Mutational analysis of a minibinder against TNF ligand superfamily member 15

The target is isoform 2 of tumor necrosis factor ligand superfamily member 15: MQLTKGRLHFSHPLSHTKHISPFVTDAPLRADGDKPRAHLTVVRQTPTQHFKNQFPALHWEHELGLAFTKNRMNYTNKFLLIPESGDYFIYSQVTFRGMTSECSEIRQAGRPNKPDSITVVITKVTDSYPEPTQLLMGTKSVCEVGSNWFQPIYLGAMFSLQEGDKLMVNVSDISLVDYTKEDKTFFGAFLL

The starting binder has 63 residues: MLVIIFSFSNDENFKDEQERALKELIEKFKKGAASDILSPEKNQRMIEFLEQWLKSVQKYKKQ

The site is a largely hydrophobic sheet surface that includes target F89, Y154 and F190, bordered by charged residues. The binder pairs its single strand with the target backbone at G156 and M158 and adds contacts from three helices. None of these binders has been made or assayed, so structures and outcomes alike are predictions. Each variant is compared with the parent sequence, the best design at that point.

F29K places a lysine in the binder's first helix, where phenylalanine rests against target F10. Predicted binding is much weaker. The lysine finds no stable partner, the binder shifts, and backbone hydrogen bonds to target M158 and K140 disappear. A charge probably suits this hydrophobic position poorly.

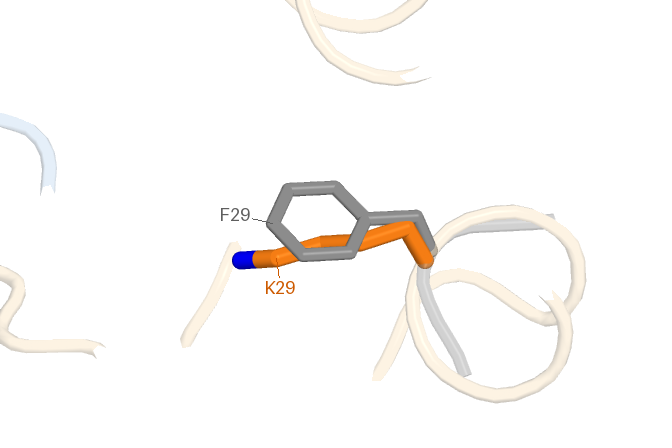
F29K is shown with the old binder overlaid on the new pose, the old side chain gray and the new one orange; target residues, blue in close-ups, are too distant to appear here. Here and below, any dashes link polar atoms that lie close in one sampled model; the discussion ignores those that don't recur across predictions.

A34L enlarges a second-helix alanine that also touches target F10. The variant ranks worse. Leucine keeps no consistent target contact, suggesting that its bulk alters how the helix sits.

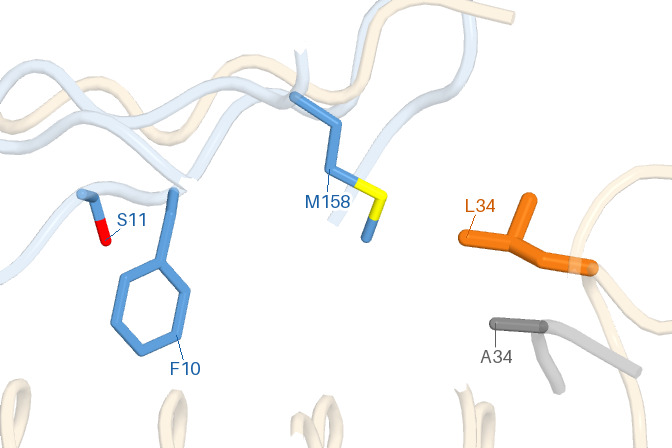
Binder A34L is shown with target F10, S11 and M158.

D11E lengthens a binder loop aspartate that contacts target W149 and F150 and hydrogen-bonds to the latter's backbone. The modelled interface improves, and this variant becomes the parent sequence. Glutamate stays against target F150 and forms salt bridges with R97 and K184, plausibly through its longer reach. Binder S7 and F8 gain hydrogen bonds to target Q151, although the salt bridge from binder R45 to target D32 is among the losses.

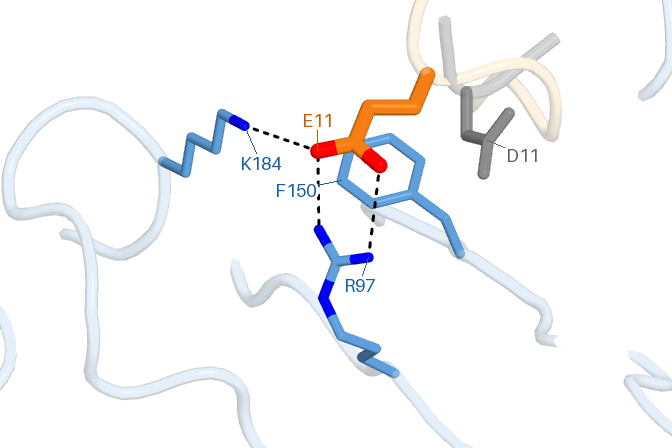
Binder D11E appears with target R97, F150 and K184, the old binder overlaid on the new pose.

In the same loop, F8M replaces a phenylalanine whose backbone bonds to target Q151. It underperforms severely in silico. Methionine touches target P152, but that bond disappears, as does binder E11's bridge to target R97. The ring may help shape the loop.

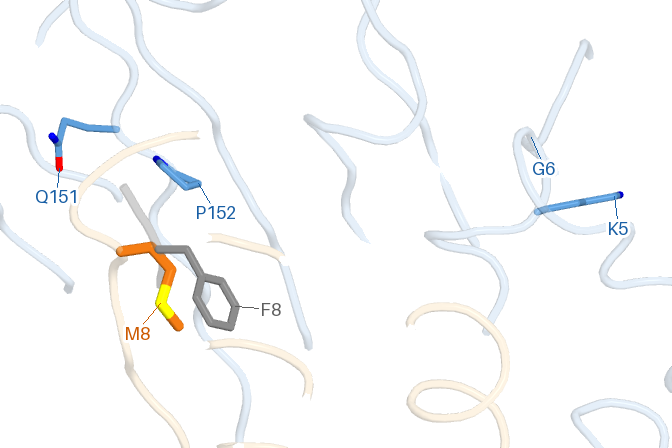
Binder F8M is drawn among target K5, G6, Q151 and P152.

F29L revisits binder F29, which has no persistent target contact in the current parent sequence. The mutation is predicted to be damaging. Leucine likewise makes none, and contacts with target R97, F186 and L66 are lost elsewhere. Together with F29K, this hints that phenylalanine supports the binder's own shape.

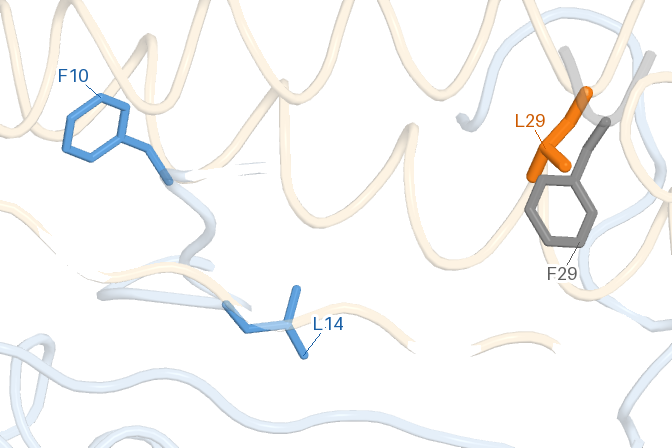
Binder F29L appears beside target F10 and L14.

K55N removes a charge from a third-helix position with no regular target partner. Predicted binding is essentially unchanged, and the parent sequence is retained. Asparagine also stays unengaged, which probably explains the tolerance, though binder M1 leaves target F159.

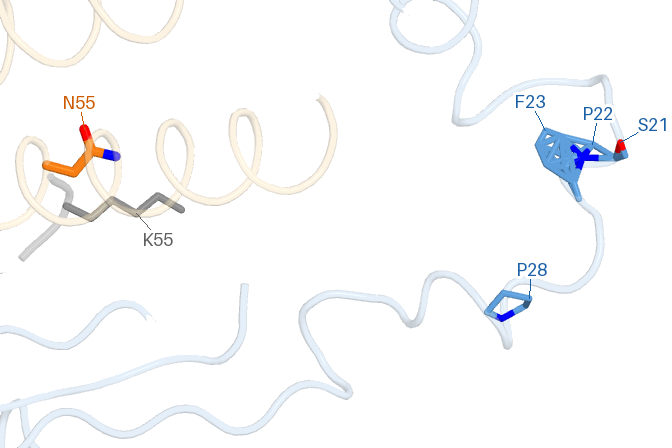
Target S21, P22, F23 and P28 are drawn around binder K55N.

W53V shrinks a third-helix tryptophan lying against target Y154 and F186. The variant ranks far worse, and the binder cannot be placed reliably on the target. Valine is presumably too small to cover this aromatic patch, and it is also less favorable in helices.

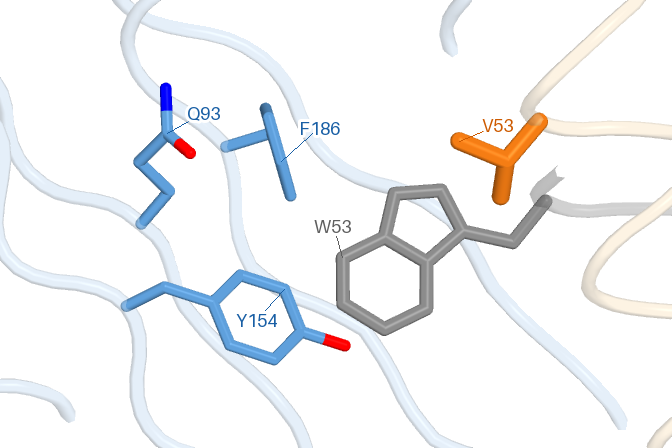
Binder W53V is shown with target Q93, Y154 and F186.

F6Y adds a hydroxyl to a strand residue that meets target Y154 through both packing and a backbone hydrogen bond. The mutation is predicted to be tolerated, without clear gain, and is not kept. Tyrosine preserves both interactions and bonds to target Q93, perhaps offset by the loss of binder S7's bond to target Q151.

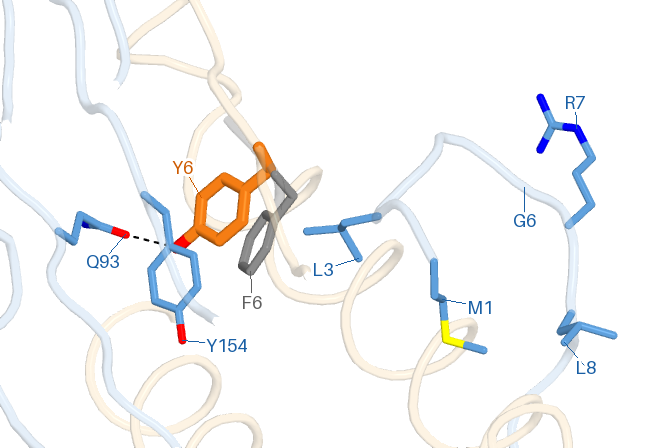
Binder F6Y appears with target residues including G6, Q93 and Y154.

In the first helix, F14P replaces a ring nestled against target F150 and P152. The modelled interface deteriorates sharply. Proline holds no lasting contact, and the hydrogen bonds to target Q151 vanish. Losing the ring is a likely cause, possibly compounded by helix distortion.

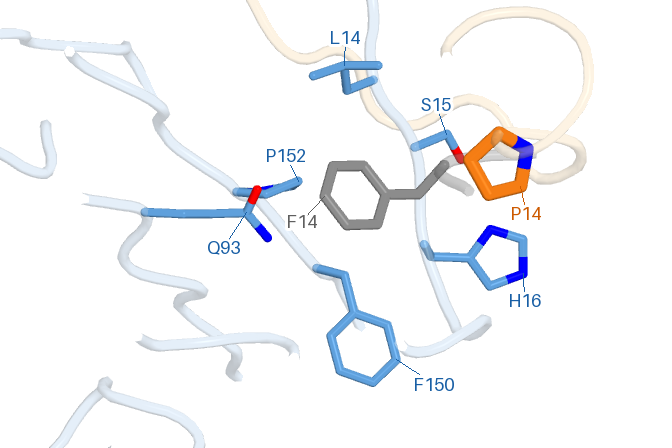
Binder F14P is drawn with target residues including Q93, F150 and P152.

S7G removes a strand side chain at a position that bonds to target Q151 and touches I153. Predicted binding is weaker. Glycine keeps neither interaction, and binder I4 parts from target Y154. Added flexibility may also loosen the strand.

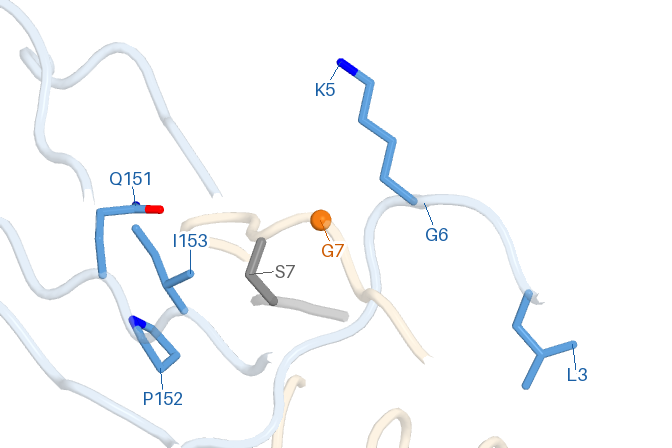
Binder S7G is shown with target residues including Q151, P152 and I153.

F14I puts a branched aliphatic side chain in place of the ring against target F150 and P152. This variant ranks far worse. In the shifted complex, isoleucine meets target S15 instead, while the binder's strand loses contacts with target Q151, Y154 and L155. Both substitutions here point to a need for the ring, since hydrophobicity alone seems insufficient.

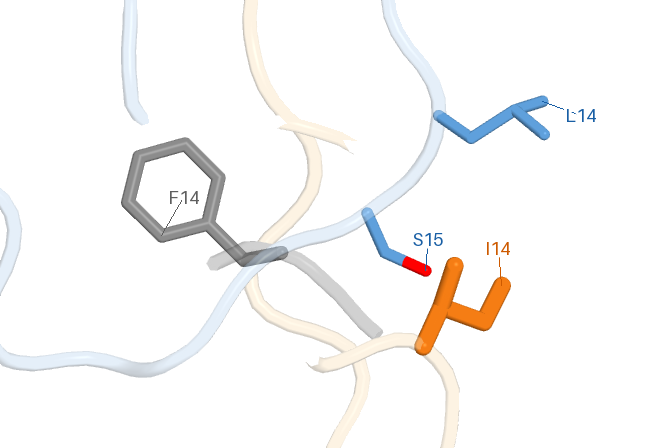
Binder F14I appears with target L14 and S15, the old binder overlaid on the new pose.

K15T exchanges a first-helix lysine that forms a salt bridge with target D183. It underperforms in silico. Threonine, short and neutral, makes no replacement contact, and bonds to target Q151 and R97 also lapse. The charge pair may help position this end of the binder.

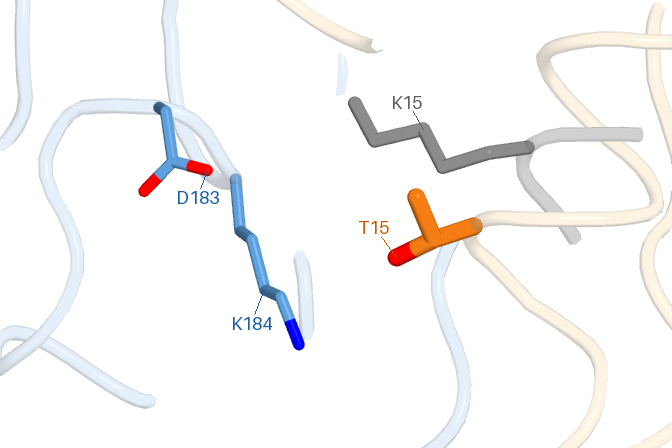
Target D183 and K184 are drawn beside binder K15T.

M46L alters a third-helix methionine that spans target F89, F190 and L192. The mutation is predicted to be highly damaging. Leucine reaches only F89 of these, and farther along the helix binder W53 and Y60 lose target F186 and L66, respectively. Methionine's longer, unbranched chain probably fits this surface better.

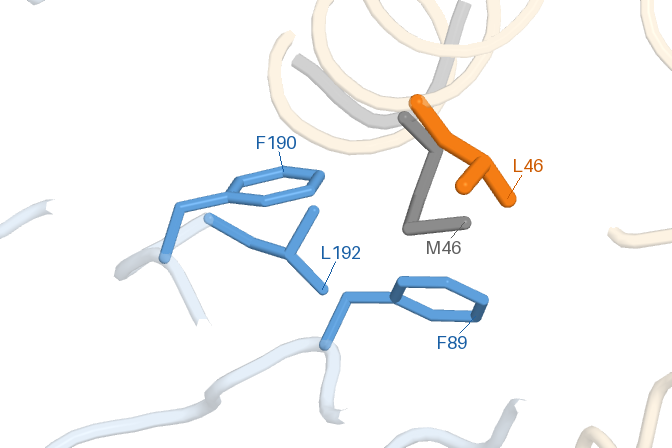
Binder M46L is shown with target F89, F190 and L192.

A34P changes the second-helix alanine, which lacks a stable target contact in this parent sequence. The modelled interface deteriorates. Proline has no partner either, so contacts do not explain the result. As with A34L, the helix may simply accommodate alanine better.

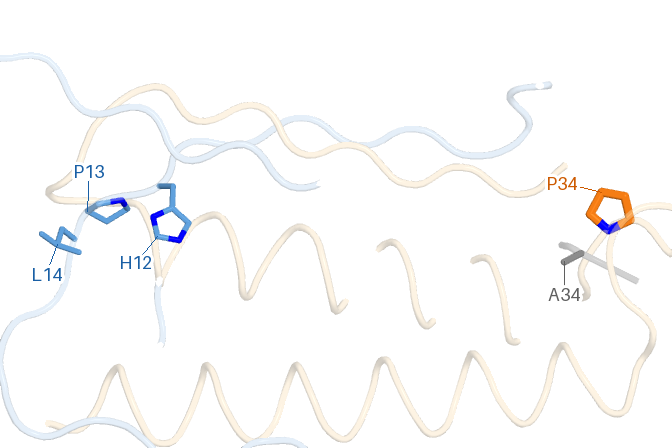
Binder A34P appears near target H12, P13 and L14.

I4S replaces a strand isoleucine that lies against target F89 and Y154 and pairs with the backbone of G156. Predicted binding is far weaker, and no trustworthy bound arrangement emerges. A small polar side chain likely deprives the strand of a hydrophobic anchor.

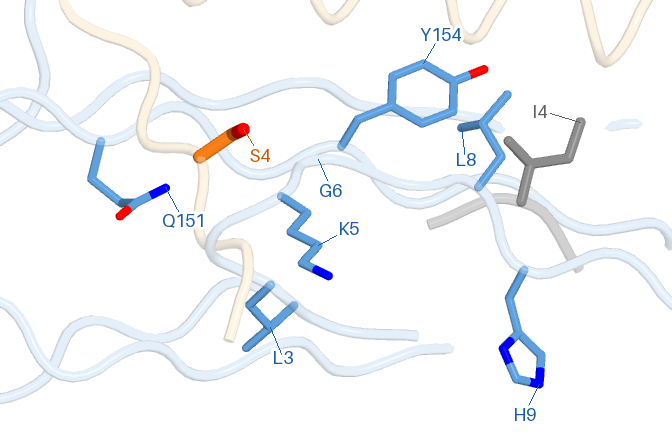
Binder I4S is overlaid on the earlier pose, with target residues including L8, Q151 and Y154.

L50Y introduces an aromatic ring in the third helix, where leucine makes no sustained target contact. The variant outperforms the parent sequence in silico and replaces it. Tyrosine both packs against and hydrogen-bonds to target Y154, apparently crossing a gap that leucine cannot. Binder F14 also regains target K184, while binder R45 stops packing against target K35.

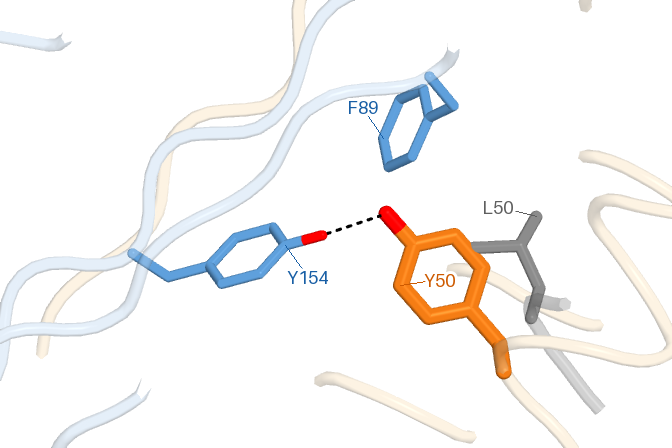
Binder L50Y is drawn with target F89 and Y154.

The best design overall carries D11E and L50Y and ranks far better than the start in silico: MLVIIFSFSNEENFKDEQERALKELIEKFKKGAASDILSPEKNQRMIEFYEQWLKSVQKYKKQ

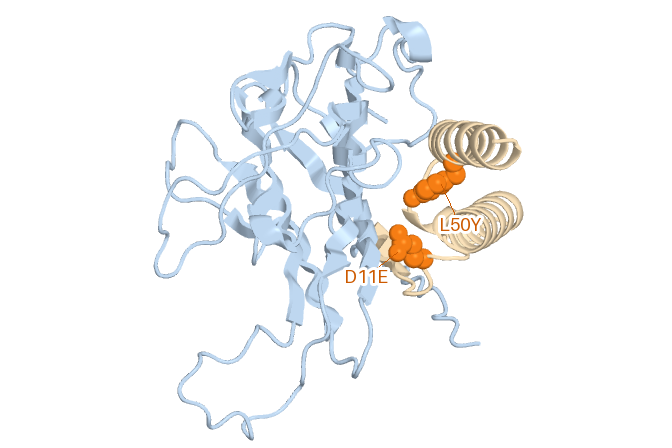
The whole final complex shows the target in pale blue and the binder in pale orange, with the D11E and L50Y side chains as orange spheres.

For this target, the predictions favor a binder strand paired with the target backbone at Y154, G156 and M158, surrounded by closely fitted hydrophobic side chains. On the binder, that means isoleucine at 4, phenylalanine or tyrosine at 6, methionine at 46 and tryptophan at 53, with tyrosine at 50 adding packing and a hydrogen bond to target Y154. Toward the edge of the site, they favor binder F14 against target F150 and P152, serine at 7, a glutamate at 11 long enough to reach target R97, and lysine at 15, although its salt bridge is absent from the final model.

The predictions disfavor shrinking the hydrophobic anchors, substituting branched side chains at binder positions 14 and 46, and introducing proline at 14 or 34 or glycine at 7. Binder F8, F29 and A34 are also best retained, since even a position with little direct contact can influence how the modelled binder sits.